User: The target is a PqqD family protein from Mycoplasmatota.

Target sequence: MKIKSDYVIKSIGEDIVVVPVKDEAVRFNGIISLNKTGQFLFKTLQNYDLEEGDLLKIVLDTYDVDEARAKKDIHTFIKKCQKHGLFN

Starting nanobody, numbered sequentially like the target: QVQLVESGGGLVQAGGSLRLSCAASGATSSIKDMTWFRQAPGKEREFVAAVLLRFNRATYLPSVKGRFTISRDNAKNTVYLQMSSLKPEDTAVYYCGGSRGPFGIEESEIDYWGQGTQVTVSS

Predicted starting complex, target first:
């Protein structure tokens, strides 16, 4: 899984949102807001092509979080990216 | 305390190849990423390539993808940048960086810097 380079994250007030750039803006509907975990996963998948298991290992290496919680958060994030067509 | 030492720079003709090395010593277990940056005269330091050491996964500046390869030697705590099809615009001081965080893509994310090694590509 890798996120398209056609998307960037921006701070709008207190929110962090995914916005398209250039031509992708014409097709993109809605606003995707990200929490801190989502921002981390977005940056990870924009730079590296990784699978869900690799993402879990990186999250557990980086944060002191419960494994079951991390799995759920990663799965939710991946579904959101799939729904909005963010993956290459 | 981590020390990074670059080597392998020099003068080369356009179309030629060079292999840069970055040897890490000291408390190297804290390093998650190793990264190459470069700085041409009068320009900002720019990202060239990075490797996630645990996963042996690499990412590249688009303009060097296909010409440059980052790799590692686990036994020697050394990361290499194999540069091929060199162009005059590749002329720069090349710096090795190490990051304790999950990414060393941006200059501000680098915790340890080497001294740099000069690469000069003549036409």
């Amino acid at each position: 899984m890798k996120i398209k380079s056609d998307y960037v994250i921006k701070s709008i007030g207190e929110d962090i949102v995914v916005v398209p750039v250039k031509d992708e803006a014409v097709r993109f509907n809605g606003i995707i807001s990200l929490n801190k975990t989502g921002q981390f996963l977005f940056k990870t998948l924009q730079n590296y092509d990784l699978e869900e298991g690799d993402l879990l290992k990186i999250v557990l290496d980086t944060y002191d979080v419960d494994e079951a919680r991390a799995k759920k958060d990663i799965h939710t994030f991946i579904k959101k990216c799939q729904k909005h067509g963010l993956f290459n | 305390q981590v020390q990074l030492v670059e080597s392998g720079g020099g003068l080369v003709q356009a179309g030629g190849s060079l292999r840069l090395s970055c040897a890490a010593s000291g408390a190297t277990s804290s390093i998650k990423d190793m990264t190459w940056f470069r700085q041409a005269p009068g320009k900002e330091r720019e990202f060239v390539a990075a490797v996630l050491l645990r996963f042996n996964r690499a990412t590249y500046l688009p303009s060097v993808k296909g010409r440059f390869t980052i790799s590692r030697d686990n036994a020697k705590n050394t990361v290499y940048l194999q540069m091929s099809s060199l162009k005059p615009e590749d002329t720069a001081v090349y710096y090795c960086g190490g990051s304790r965080g999950p990414f060393g893509i941006e200059e501000s994310e680098i915790d340890y810097w080497g001294q740099g090694t000069q690469v000069t590509v003549s036409s």

All structures and binding effects here are computed predictions, not laboratory measurements.

For the first trial, does A58→T + E109→A hurt binding?

Advisor: Yes, predicted binding falls, so the starting design remains the parent. Binder A58 in CDR2 grazes target Y48, and E109 in CDR3 forms a salt bridge with target K43. Alanine cannot keep that bridge, and threonine adds bulk, but the variant has no reliable pose to show which matters.

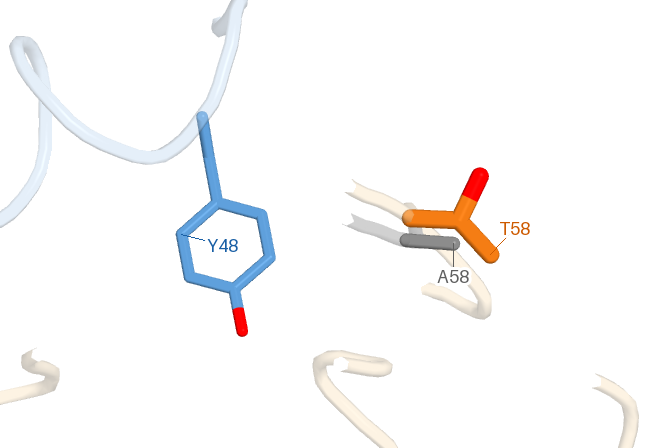
A58→T near target Y48, with the old side chain gray, the new one orange and target residues blue. Throughout, dashed lines are the polar contacts of just the one model drawn; the text goes by what most predictions agree on, which may be fewer bonds.

User: Does D33→W + A50→I + F55→Q improve binding, or is it a liability?

Advisor: It's a predicted liability, and the model cannot place the variant confidently. Binder D33 in CDR1 and A50 in CDR2 only brush target Y48, while F55 in CDR2 rests against target helix residues D54, K57 and I58. Crowding near Y48 or lost nonpolar packing could be responsible.

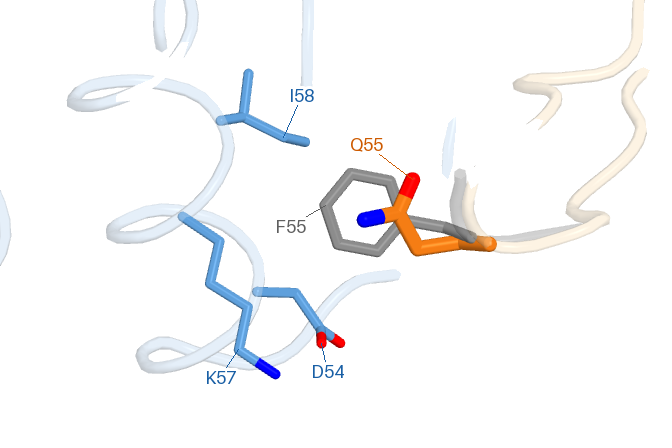
F55→Q beside target D54, K57 and I58, with the variant overlaid on the parent's pose.

User: Would the R54→H + F55→S + F103→L variant bind less well than the parent?

Advisor: Yes, it is expected to bind less well, and its pose is uncertain. In the parent, R54 in CDR2 lies along target K57 and pairs with target D61, and F103 in CDR3 covers target F40, T44 and Y48. Those contacts and F55's are all altered at once, so no single substitution can be blamed.

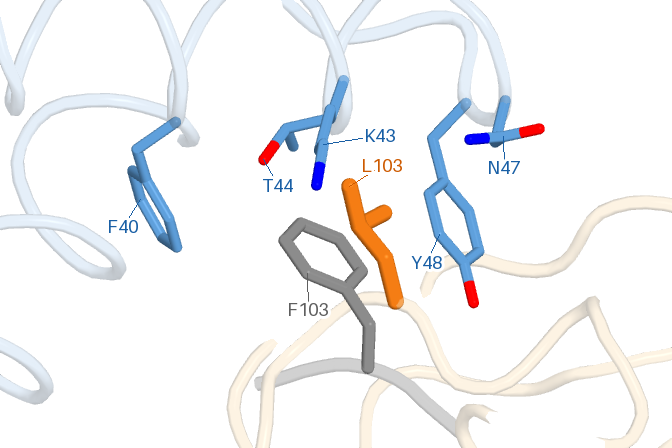
F103→L among target F40, K43, T44, N47 and Y48.

User: I'm thinking about K32→R + R57→K. Worth it?

Advisor: Not for binding; no change is expected, and the parent stays. In CDR1, K32 only skims target D61, whereas arginine packs against it and hydrogen-bonds to its backbone and to target T62. In CDR2, lysine keeps R57's contact with target L50 but loses the salt bridge to target D54. Gain and loss may cancel.

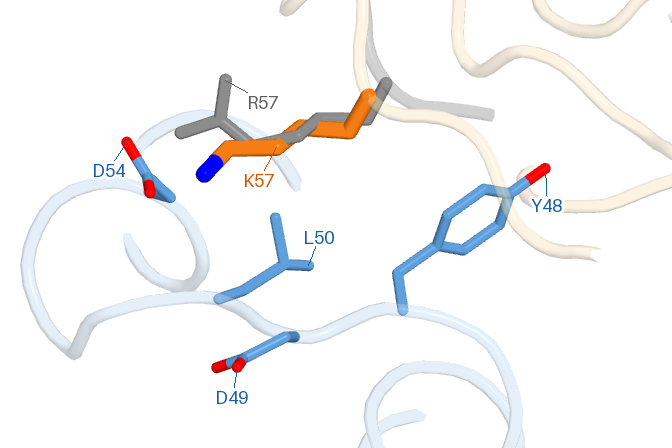
R57→K near target Y48, D49, L50 and D54.

User: Does A50→L + R54→Q hurt binding?

Advisor: Yes, the model predicts weaker binding and finds no dependable pose. Glutamine removes the charge that binder R54 offers target D61, and leucine enlarges a small residue close to target Y48. The trial cannot separate these effects.

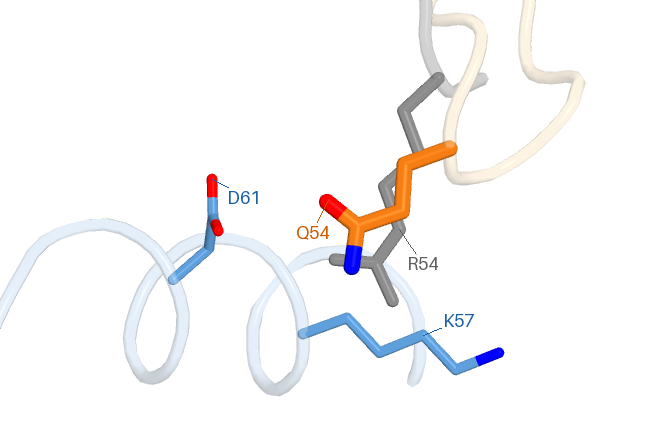
R54→Q beside target K57 and D61.

User: Is A50→M + R54→Y an improvement or a liability?

Advisor: A liability, by prediction, again with an unresolved pose. Tyrosine gives up the binder's salt bridge to target D61. Every enlargement of binder A50 so far has fared poorly, suggesting limited room there, though each comes with other substitutions.

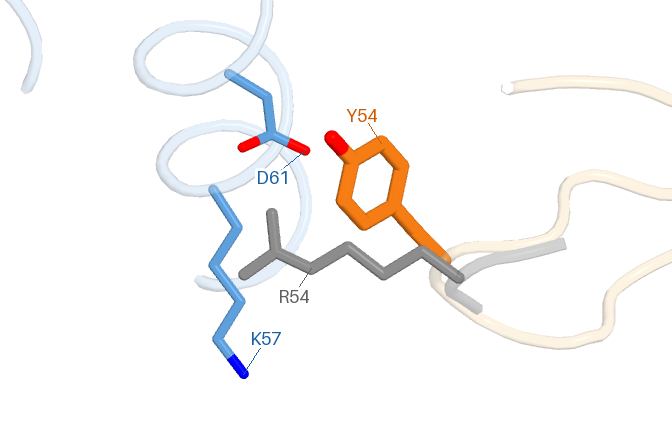
R54→Y near target K57 and D61, with the variant superimposed on the parent's pose.

User: Would I105→M bind less well than the parent?

Advisor: Yes, less well in the model. Binder I105 in CDR3 sits against target N47, and this substitution alone leaves the pose uncertain. Isoleucine's compact, branched shape may fit there better than a longer, flexible chain.

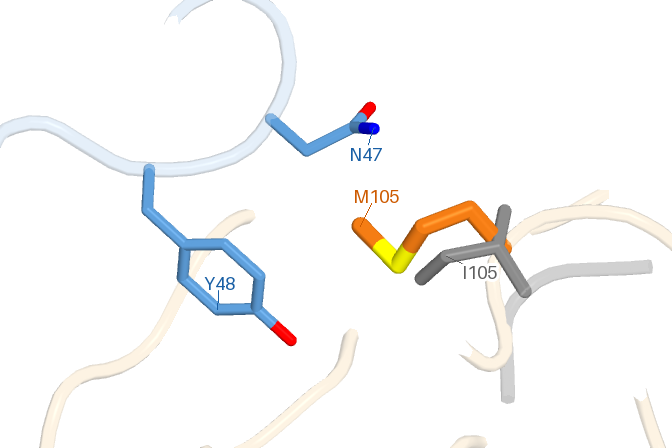
I105→M next to target N47 and Y48.

User: What about V51→L + L52→N + P102→V? Worth making?

Advisor: Probably not; binding is predicted to fall, with no trustworthy pose. In CDR2, V51 has no lasting target contact, while L52 leans on target Y48. P102 in CDR3 meets target F40 and T62. Polar asparagine may be a poor partner for Y48's ring, but that substitution is not isolated.

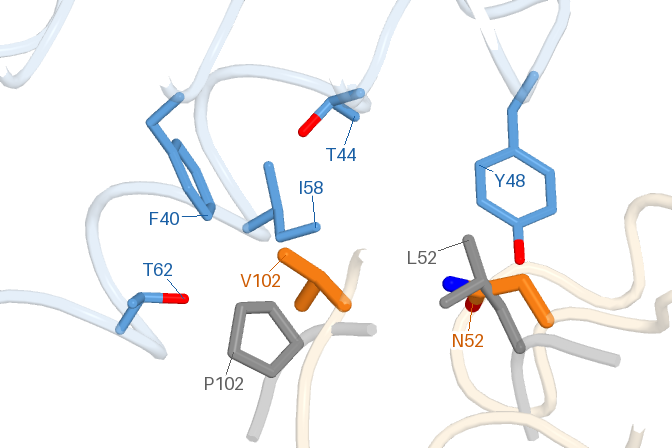
P102→V and L52→N near target F40, T44, Y48, I58 and T62.

User: Does F103→L on its own hurt binding?

Advisor: No, it is predicted to help, and this variant becomes the parent. The binder's phenylalanine contacts target F40, T44 and Y48; leucine keeps Y48 and trades the others for K43. A smaller nonpolar side chain may settle more easily against this helix. The earlier loss involving F103→L therefore probably reflects the accompanying substitutions at binder 54 and 55.

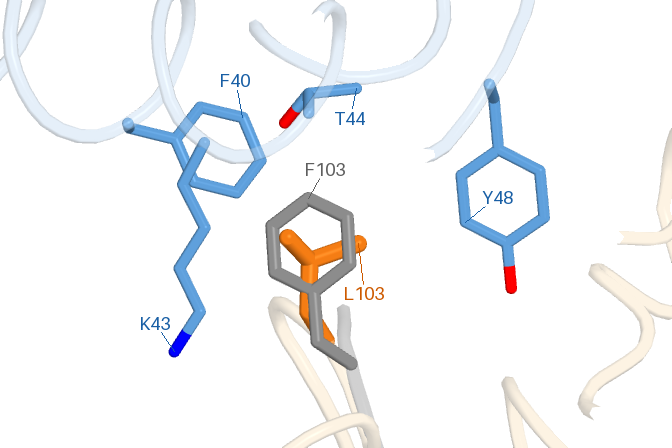
F103→L against target F40, K43, T44 and Y48.

User: Does L103→M + I105→Y improve binding, or is it a liability?

Advisor: It's a large predicted liability. The parent's L103 contacts target K43 and Y48, and its I105 contacts target N47 and Y48. The variant cannot be placed with confidence. Both replacements are longer and unbranched near the backbone, and the result fits the earlier hint that binder 105 has little room for extra length.

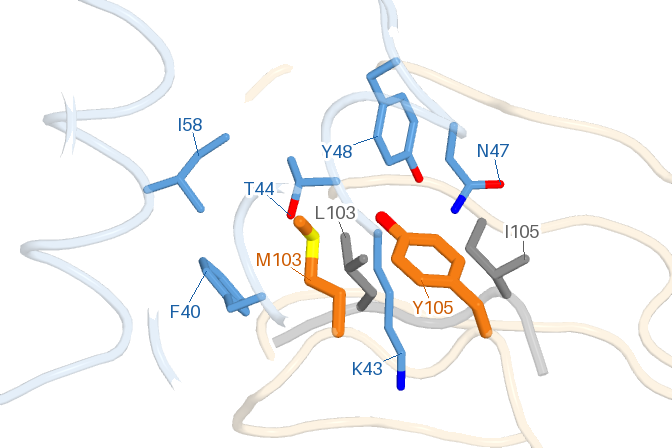
L103→M and I105→Y near target F40, K43, T44, N47, Y48 and I58.

User: Would L52→I + F55→L + P102→V bind less well than the parent?

Advisor: No, it is predicted to bind far better, and it becomes the new parent. Binder I52 still rests on target Y48. L55 keeps the contacts with target D54, K57 and I58 and adds L50, while V102 keeps target F40 and exchanges T62 for I58. Elsewhere, binder K65 no longer sits near the like-charged target K2, and binder E109 loses its bridge to target K43. Better nonpolar fit is a plausible cause, though no substitution can take sole credit.

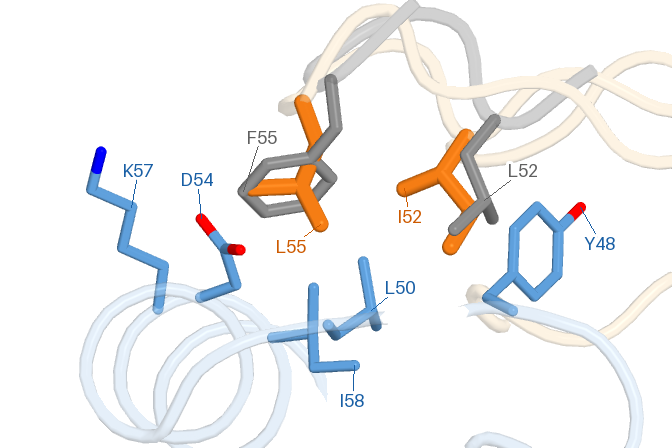
F55→L and L52→I against target Y48, L50, D54, K57 and I58.

User: Is R54→L + N56→G worth it?

Advisor: Not for binding, which is expected to stay level, so the parent is kept. Binder L54 gives up the salt bridge to target D61 but packs against target K57, I58 and D61. Binder K32 now pairs with D61, perhaps compensating. The E109 bridge to target K43 returns, and V102 loses target I58. Neither residue at binder 56 in CDR2 steadily touches the target.

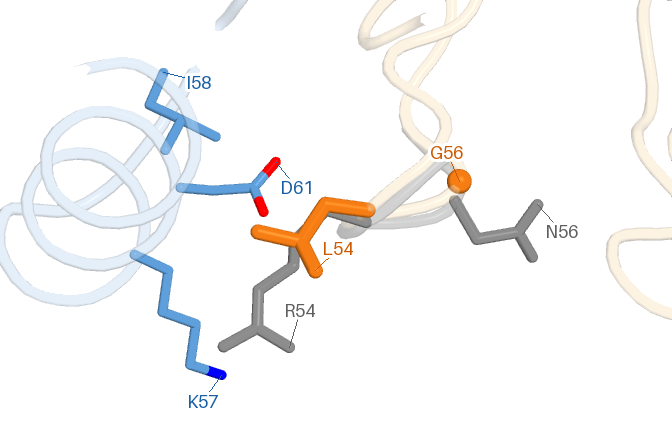
R54→L and N56→G, with target K57, I58 and D61.

User: Does L55→I + R57→T + E109→D hurt binding?

Advisor: Yes, predicted binding drops sharply. Binder I55 keeps leucine's partners, and D109 loses only a faint contact with target K43. T57 still meets target L50 but lacks arginine's salt bridge to target D54 and hydrogen bond to the target D49 backbone, making it the likeliest cause. Binder R54 also loses target K57 and merely packs against target D61, which pairs with binder K32 instead.

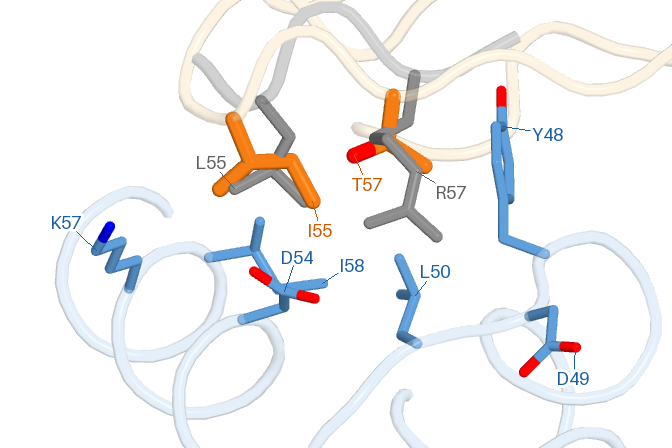
L55→I and R57→T near target Y48, D49, L50, D54, K57 and I58.

User: Is R100→L an improvement or a liability?

Advisor: Neither; it is predicted to be neutral and is not carried forward. Neither side chain at this CDR3 position holds a contact with the target, which probably explains why losing the charge matters little.

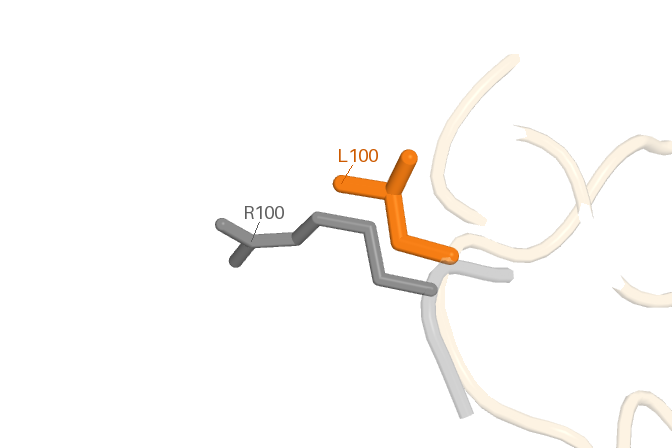
R100→L, with no target residue close enough to draw.

User: Would V51→W + R54→Y + R57→K bind less well than the parent?

Advisor: Yes, far less well by prediction, and no pose is convincing. Binder V51 just grazes target Y48, and tryptophan's bulk could distort CDR2. The variant also replaces the arginines that pair with target D61 and D54. R57→K is part of an earlier neutral trial, so it may not explain the drop alone.

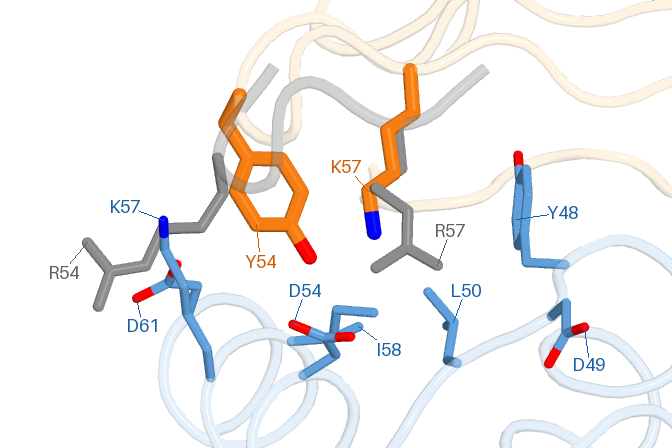
R54→Y and R57→K near target Y48, D49, L50, D54, K57, I58 and D61.

User: I'm considering D33→T + I52→V + R54→Y. Worth it?

Advisor: Not for binding; little change is predicted, and the parent stands. Binder T33 still brushes target Y48, and V52 still packs against it. Y54 keeps target K57 and replaces the salt bridge to target D61 with packing and a hydrogen bond, while K32 supplies the bridge. Binder I105 and the L103 backbone gain contacts with target Y48, but L55, R57 and V102 lose target L50, D49 and F40, respectively. Tyrosine is tolerated here, which casts suspicion on its companions in the earlier trials.

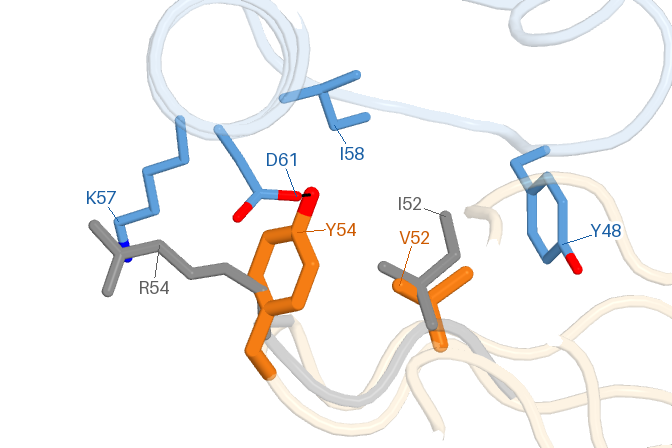
R54→Y and I52→V beside target Y48, K57, I58 and D61.

User: Does S99→A hurt binding?

Advisor: No, modelled binding is essentially unchanged, and the parent is retained. Neither serine nor alanine at this CDR3 position steadily engages the target. Binder R54 gains some packing against target D61, without evident benefit.

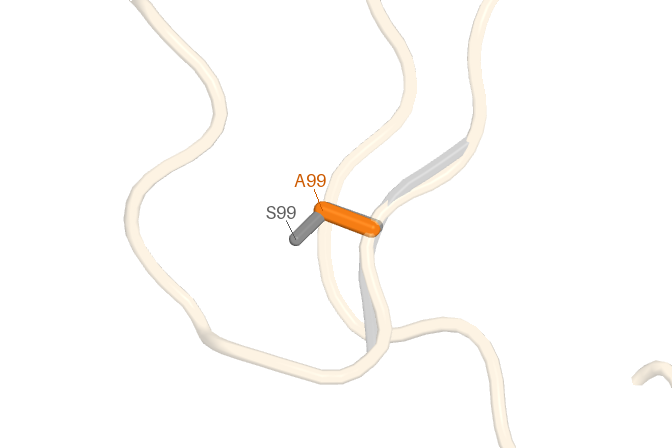
S99→A, with no target residue near enough to show.

User: Does D33→A + R54→L improve binding, or is it a liability?

Advisor: It improves predicted binding and becomes the parent. Binder A33 loses aspartate's slight contact with target Y48. L54 trades arginine's salt bridge for packing across target K57, I58 and D61, and binder K32 pairs with D61. Since R54→L with N56→G is neutral, D33→A may contribute, perhaps by removing a charge from the interface's edge. It is never tried alone, and its contacts don't explain the gain.

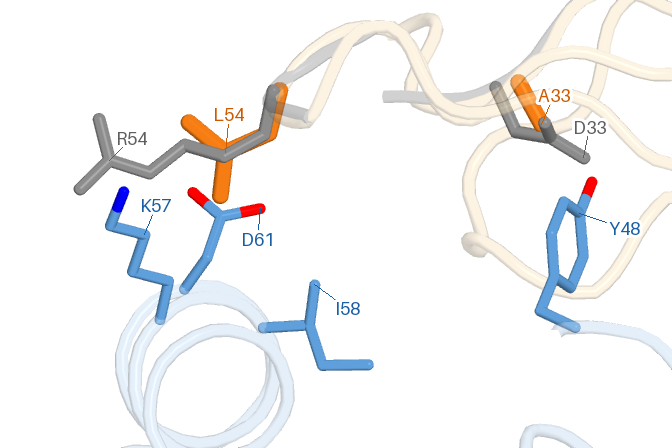
R54→L and D33→A near target Y48, K57, I58 and D61.

User: Which design is best overall, and what does this target want from a binder?

Advisor: The best carries D33→A + L52→I + R54→L + F55→L + P102→V + F103→L. It has a confidently modelled interface and is predicted to bind far better than the start.

Final sequence: QVQLVESGGGLVQAGGSLRLSCAASGATSSIKAMTWFRQAPGKEREFVAAVILLLNRATYLPSVKGRFTISRDNAKNTVYLQMSSLKPEDTAVYYCGGSRGVLGIEESEIDYWGQGTQVTVSS

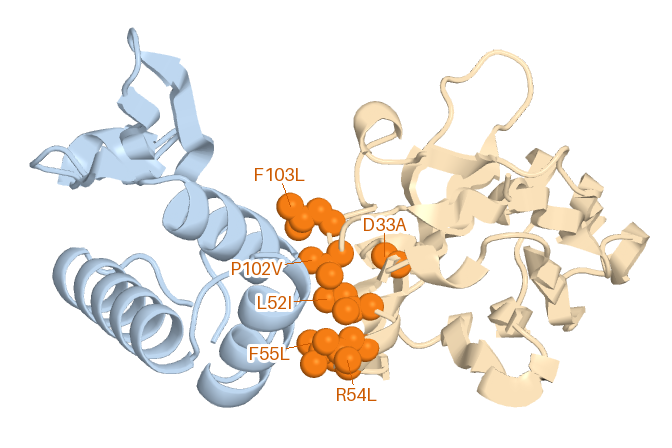
The final complex, with the target pale blue, the binder pale orange and side chains that differ from the start as orange spheres.

The predictions favor medium-sized, branched nonpolar side chains across CDR2 and CDR3. Binder I52 rests on target Y48, while L54 and L55 together cover target L50, D54, K57, I58 and D61. Binder V102 meets target F40, L103 meets K43 and T44, and I105 meets N47. Only at 103 is the advantage of leucine over an aromatic ring isolated.

They also favor keeping the polar contacts: binder R57 with target D54 and the D49 backbone, and binder K32 with target D61, which appears to free position 54 from needing a charge. Binder T59 hydrogen-bonds to the target N47 backbone and packs against N47 and Y48, though it is never varied. Binder 99 and 100 show little effect.

The predictions disfavor longer side chains at binder 105. Less certainly, because these changes come in combinations, they argue against added bulk at 50 or 51, polar residues at 52 or 55, and a short side chain at 57.